Side-chain recognition between a minibinder and a bacterial RidA family protein

The target is a bacterial RidA family protein, and the binder is a 64-residue minibinder with three helices. All structures and binding changes described here are computational predictions, not experimental observations.

Target sequence: MKIEHINPTGLLKPKGYTHVITVEGGKTAYIAGQGAYDTNWNLVGEGDHYDQGKQSFTNLIMALEGVGATLESIVKCTIYVVGPNADTLTAVTNGMGNAAGKRIPPTASTMVGMERLAFDGMLVEIDAVAVVCQCPERSRT

Starting design: QNYREEANNFVKKVKKYIKKKGSKKEFEKLKKEYEELSEKVDGLMNAIIIRLALEEAEREIKSQ

The predicted pose of the binder on its target:
């Protein structure tokens, strides 16, 4: 599996992300948007960008783990936020950082501010594309 | 080098500047700090929050 980060000189200098990521080989995982919902469809952190950033990213991490991936496996990430400004985006980012417990690697990332997400009270949604090495199951022990 | 703490601290510094209605000289210092930090941050969200904070301060100084 070969992954390259490419920032063509004809594009602006990216800050905090990569313009292009190319992947050769591996298994591609397309991960559905994760909102701040528990397993019973309850919204966690109503009215709270920090709590919803934390729960949405926790759910994304669980989806990654379900396919043997990690944060480092992500090549593309889109973050959707209702009511974006410096304060609310800081809250989302701090919640995501708390869920991660470590540095979140830069990817081919997009943040989109929106009037509304699918459900009432939903403030944050995060989707991703990850690539996993197709290694023989447990042959490394 | 995470830089999330540095980004958060910059946002706090800018909010203090706005609250006290800081001078144009103080704004130029913030702008220089922004420029240096923006070259170092990792993670798209950290880059966005420091830029939005600086833009808010810029709107404040222009309204004086």

The starting design lays its third helix against the target. Binder Leu44 lies against target Tyr17 and strand residues Ser109 to Met111, while binder Met45, Ile48, Ile49 and Leu52 cover a largely nonpolar surface that includes target Ile79, Ala86, Leu89 and Met111. Around them, binder Arg4 and Asn8 hydrogen-bond to target Asn94. Salt bridges join binder Lys15 to target Asp87, binder Glu39 to target Lys13 and Lys15, and binder Asp42 to target Arg103.

1. The L44F variant, set against the starting design, is predicted to bind about equally well. The ring keeps leucine's contacts and adds packing on target Gly16, but neighboring binder Gly43 loses its backbone hydrogen bond to that residue. Gains and losses may cancel, and the starting design stays.

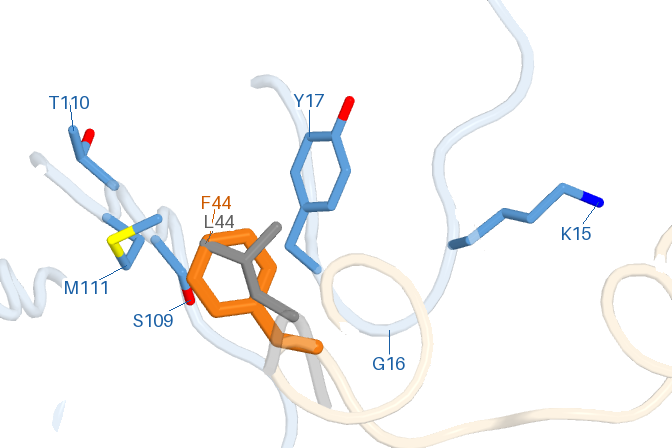
L44F beside target Gly16, Tyr17 and Met111, with the old side chain gray, the new one orange and target residues blue. Each close-up shows one of several predicted models, with close polar atoms joined by dashes; the text goes by what most predictions agree on, which may be fewer bonds.

2. Modelling places I49V roughly level with the starting design, which is retained. The shorter side chain in the third helix still meets target Leu89 but no longer reaches Thr90, suggesting that the latter contact contributes little.

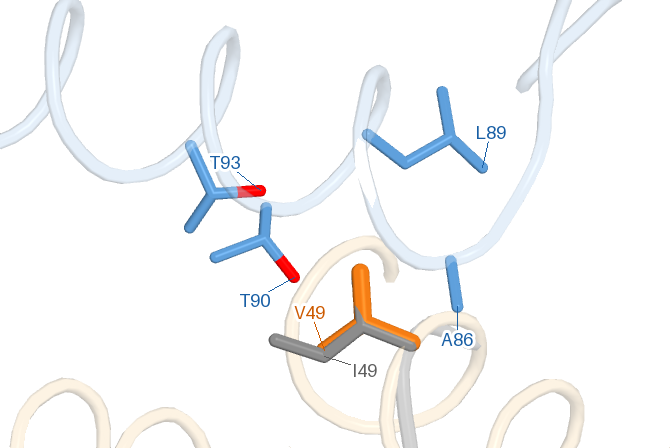
I49V with target Ala86, Leu89, Thr90 and Thr93.

3. Variant L44N is predicted to lower affinity sharply. The model cannot place it reliably, so its contacts are unknown. A polar amide is probably a poor substitute for leucine against target Tyr17 and Met111.

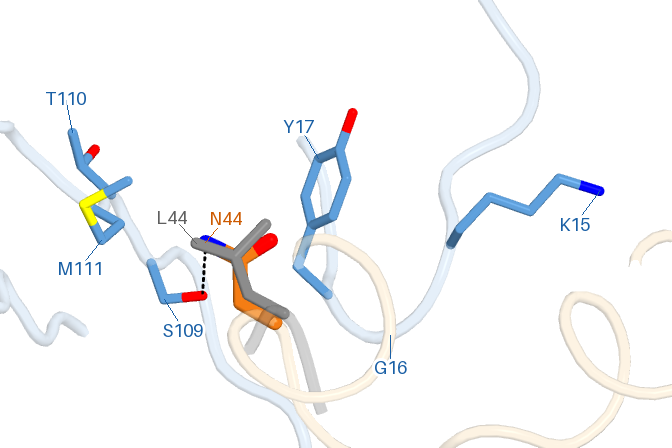
L44N with target Tyr17, Ser109 and Met111.

4. Relative to the starting design, D42Y makes the predicted interaction weaker. No dependable pose emerges, but a neutral tyrosine in this binder loop cannot reproduce aspartate's salt bridge to target Arg103.

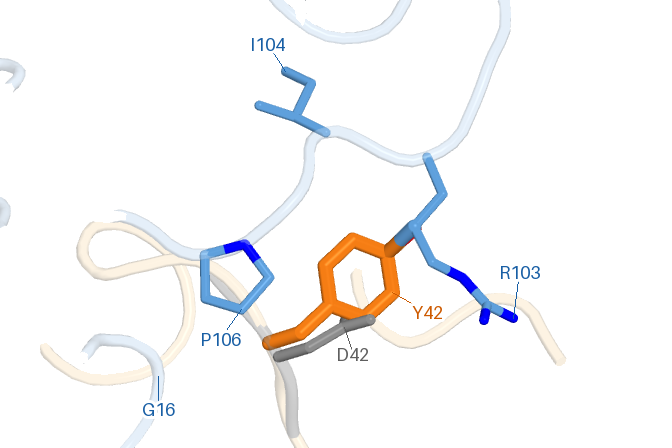
D42Y with target Arg103, Ile104 and Pro106.

5. The D42N variant is a weaker predicted binder than the starting design. Its placement is also uncertain. Asparagine keeps aspartate's size without its charge, which points to the pairing with target Arg103 as the valuable feature.

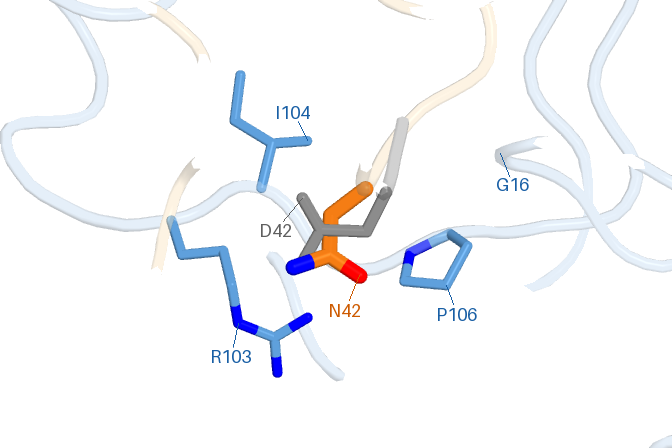
D42N with target Gly16, Arg103 and Ile104.

6. The calculation places G43E with A53V above the starting design, and both swaps are carried forward. In the binder loop, Glu43 gives up glycine's backbone hydrogen bond to target Gly16, but rests against target Ile104 and hydrogen-bonds to its backbone. In the third helix, Val53 packs against target Ala86, which alanine only grazes. Either swap, or both, could supply the gain.

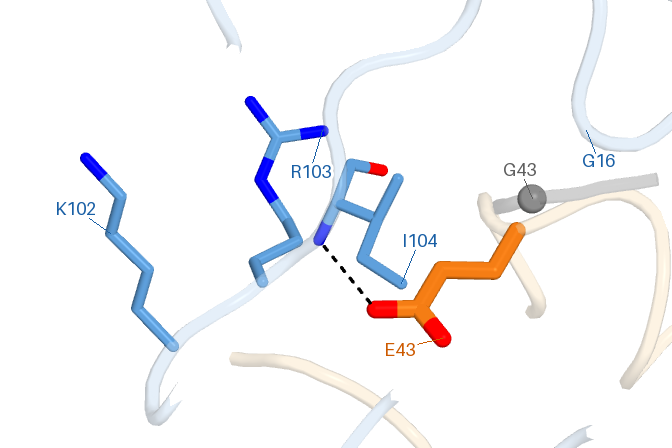
G43E with target Gly16, Arg103 and Ile104.

7. Variant S38T with A47S is predicted to be strongly affinity-lowering. Binder Ser38 in the second helix and Ala47 in the third both adjoin target Lys15, the serine through a hydrogen bond. Added branching or polarity may disturb this fit, but the variant has no trustworthy pose and the two effects cannot be separated.

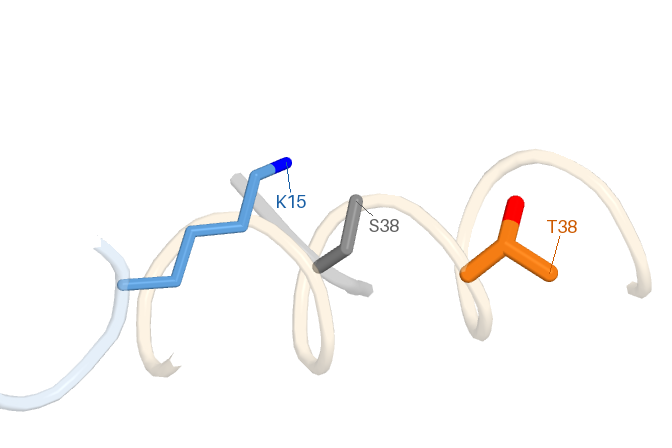
S38T near target Lys15, with the variant overlaid on the earlier design's pose.

8. Relative to the best design so far, L44F makes the predicted interaction stronger, and it is kept. Here leucine touches target Tyr17, Ser109 and Thr110, while phenylalanine extends to Ile79 and Met111 as well. Fuller occupation of this nonpolar site plausibly explains the gain. The same swap is neutral in design 1, so its value appears to depend on the accompanying Glu43 or Val53 of the binder.

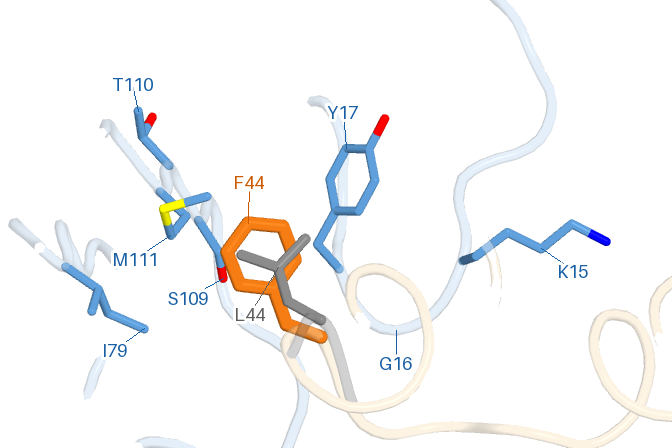
L44F with target Tyr17, Ile79, Ser109 and Met111.

9. The R4Y variant, set against the best design so far, is expected to bind more weakly. Arginine in the first helix touches target Gly97 and hydrogen-bonds to the backbone of target Lys102. Tyrosine lies along target Thr93, Asn94 and Gly97 without that bond, suggesting that extra packing cannot replace a long, flexible donor.

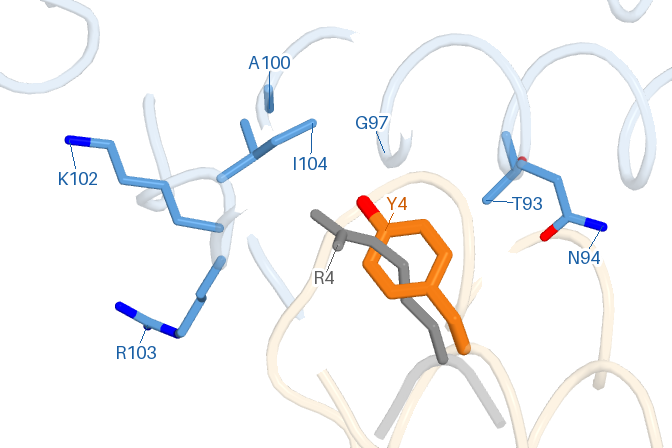
R4Y with target Thr93, Asn94, Gly97 and Lys102.

10. Modelling puts D42N with F44V below the best design so far. Binder Asn42 still touches target Arg103 but forms no salt bridge. Binder Val44 keeps the backbone bond to target Gly16, yet of phenylalanine's packing partners it reaches only target Tyr17. Both losses may contribute.

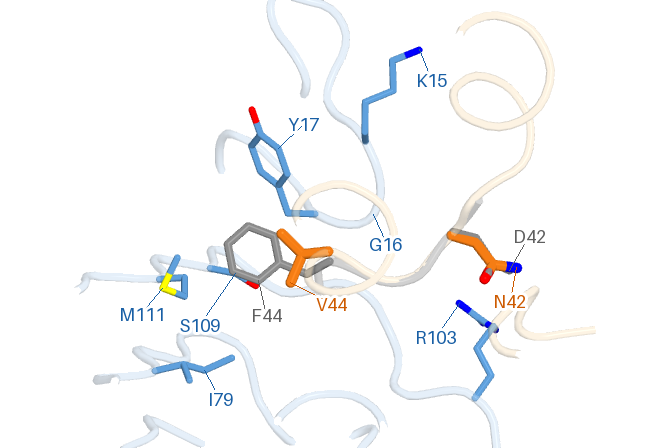
F44V and D42N with target Tyr17, Ile79, Arg103 and Met111.

11. Variant D42Y is predicted to lower affinity in the current background too. This time the model shows tyrosine lying against target Arg103, with the salt bridge gone. Contact alone seems insufficient where a complementary charge is available.

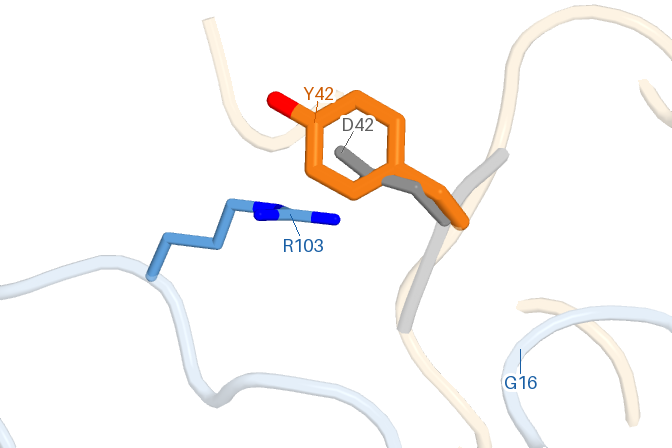
D42Y with target Gly16 and Arg103.

12. Relative to the best design so far, V11S with I49L weakens the computed interaction. Binder Ser11 hydrogen-bonds to target Thr90, which valine hardly reaches, and binder Leu49 adds target Ala86 to isoleucine's contacts with Leu89 and Thr90. These added contacts do not explain the decline, and neither swap can be singled out.

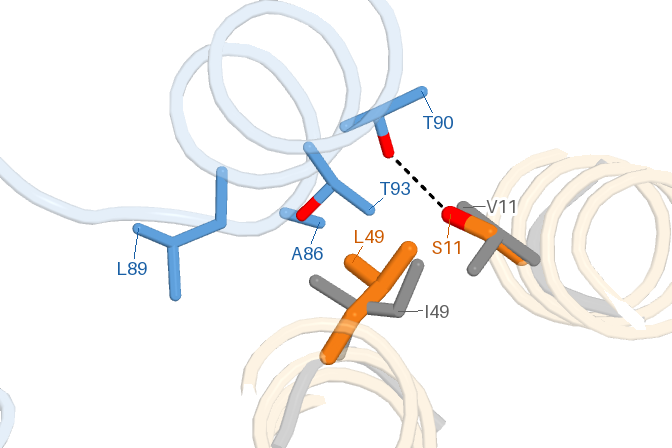
I49L and V11S with target Ala86, Leu89 and Thr90.

13. The E43D variant is a much weaker predicted binder than the best design so far. Aspartate keeps the charge but is one methylene shorter, and it loses glutamate's packing on target Arg103 and Ile104 and the bond to the Ile104 backbone. Binder Arg4 and Asn8 also lose hydrogen bonds. Reach appears to matter at this loop position.

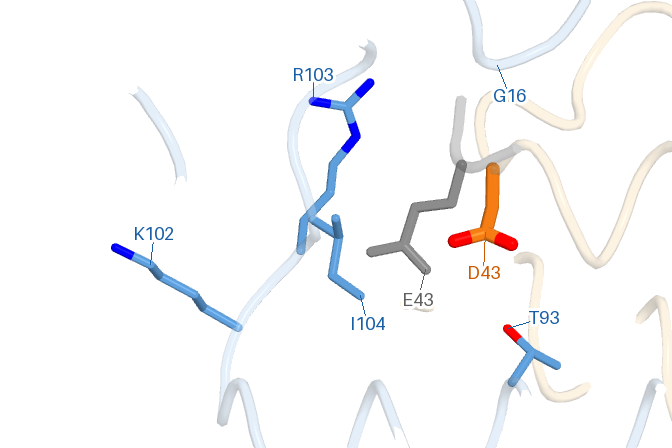
E43D with target Gly16, Arg103 and Ile104.

14. The calculation places E43N far below the best design so far. Asparagine only skims target Gly16 and Thr93, and the same first-helix bonds disappear. Short side chains fare poorly whether charged or neutral, supporting the inference about length.

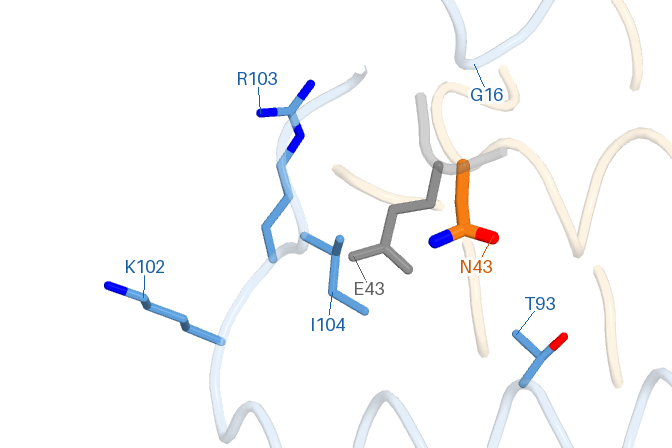
E43N with target Gly16, Thr93, Arg103 and Ile104.

15. Variant N46L is predicted to enhance affinity and becomes the best design so far. This third-helix position makes only marginal contact with target Thr93 before and after, so its own contacts do not explain the gain. Binder Arg4 shifts from target Gly97 and Lys102 to hydrogen-bond with Thr93 and Asn94. Leucine may act indirectly, perhaps by stabilizing the helix.

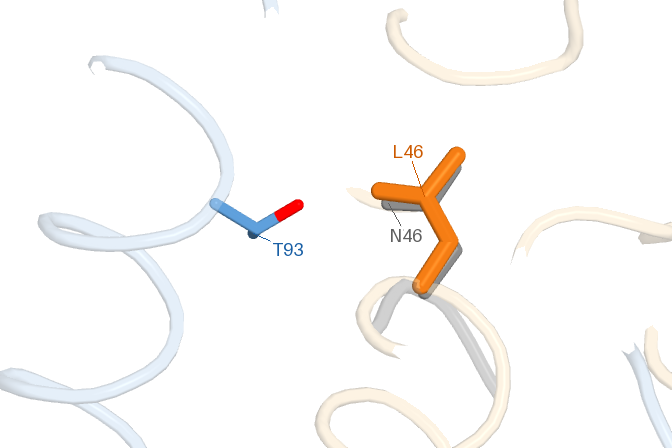
N46L beside target Thr93.

16. Relative to the best design so far, F44Y leaves the predicted interaction about unchanged. Tyrosine gains a hydrogen bond to the backbone of target Met111 but loses contact with target Ile79. The exchange appears even, and phenylalanine stays.

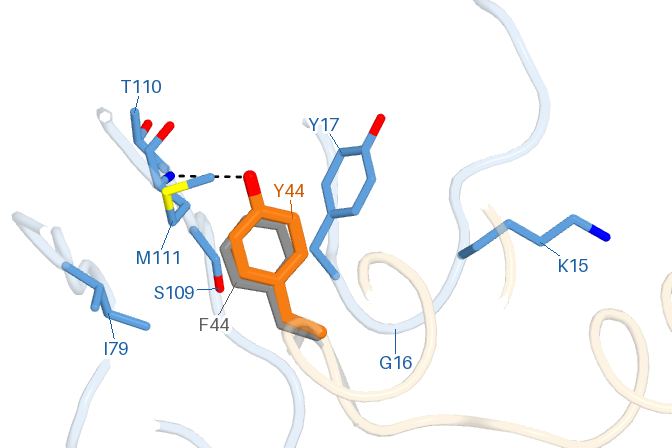
F44Y with target Tyr17, Ile79 and Met111.

17. The E43S variant, set against the best design so far, is expected to bind far more weakly. Serine merely brushes target Lys15 and Gly16, abandoning Arg103 and Ile104, and binder Arg4 and Asn8 again lose hydrogen bonds. Glutamate now lacks its bond to the Ile104 backbone, so its value probably lies in reach and packing, perhaps aided by its charge.

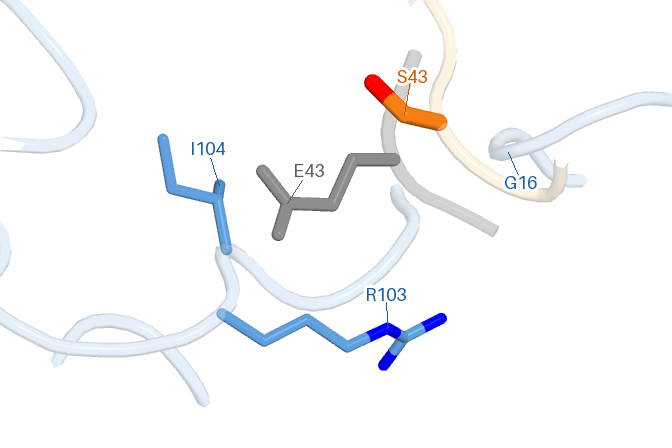
E43S with target Gly16, Arg103 and Ile104.

18. Modelling places R4F with E43V far below the best design so far. Binder Phe4 rests on target Thr93 and Gly97 but cannot make arginine's hydrogen bonds, while binder Val43 scarcely reaches target Arg103 and Ile104. Both changes echo earlier losses at these positions, though their shares are unknown.

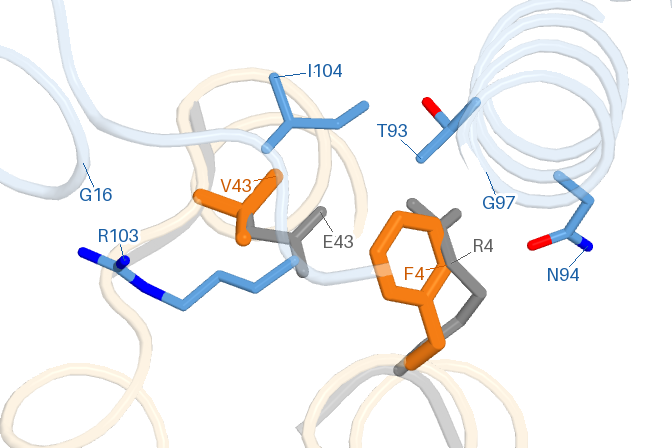
R4F and E43V with target Thr93, Asn94, Arg103 and Ile104.

19. Variant F44S with M45Y is predicted to lower affinity greatly. Binder Ser44 hydrogen-bonds to target Ser109 but withdraws from Ile79, Thr110 and Met111. Binder Tyr45 trades methionine's contacts with target Leu89 and Val92 for Met96 and Ile104. Disrupted central packing is a likely cause, but it cannot be assigned to one swap.

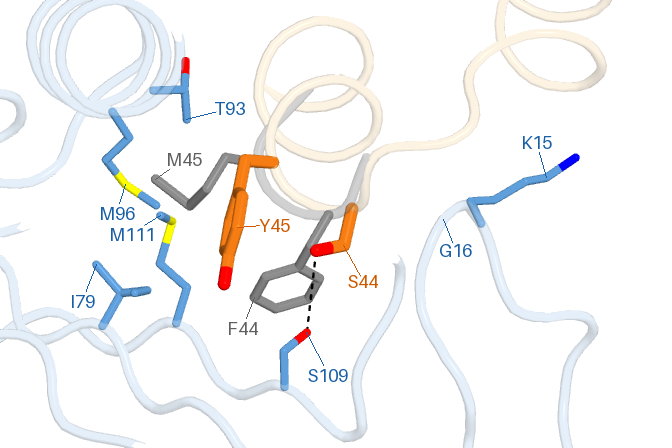
M45Y and F44S with target Ile79, Met96, Ser109 and Met111.

The best design overall is design 15, carrying G43E, L44F, N46L and A53V. It is predicted to bind far better than the starting design, and its modelled interface is confident.

Final design: QNYREEANNFVKKVKKYIKKKGSKKEFEKLKKEYEELSEKVDEFMLAIIIRLVLEEAEREIKSQ

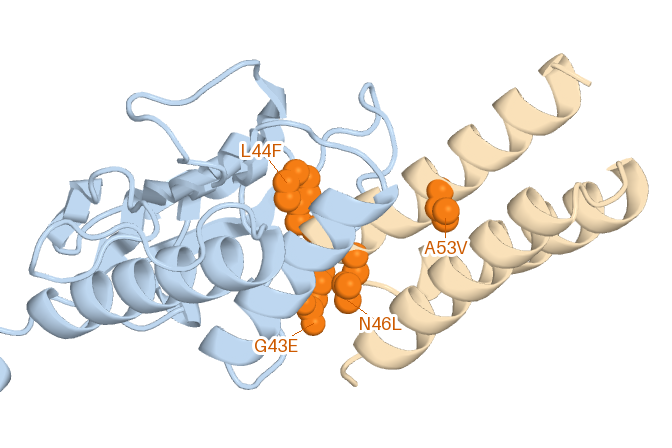
The final complex, with the target pale blue, the binder pale orange and side chains that differ from the start shown as orange spheres.

Against this target, the predictions favor a nonpolar center with well-matched polar residues around it. Binder position 44 suits an aromatic ring, phenylalanine or tyrosine, against target Tyr17 and Ser109 to Met111. Binder Met45, Ile48, Ile49, Leu52 and Val53 extend the nonpolar face toward target Leu89 and Ala86, although their individual contributions are less well established. Leucine is favored over asparagine at binder position 46 despite little direct contact.

At the edge, the predictions favor aspartate at binder position 42 to pair with target Arg103, glutamate at 43 to reach target Arg103 and Ile104, and arginine at 4 to donate hydrogen bonds around target Thr93 and Asn94. They disfavor removing the charge at 42, shortening 43, putting an aromatic ring at 4, or making 44 small or replacing it with a polar amide.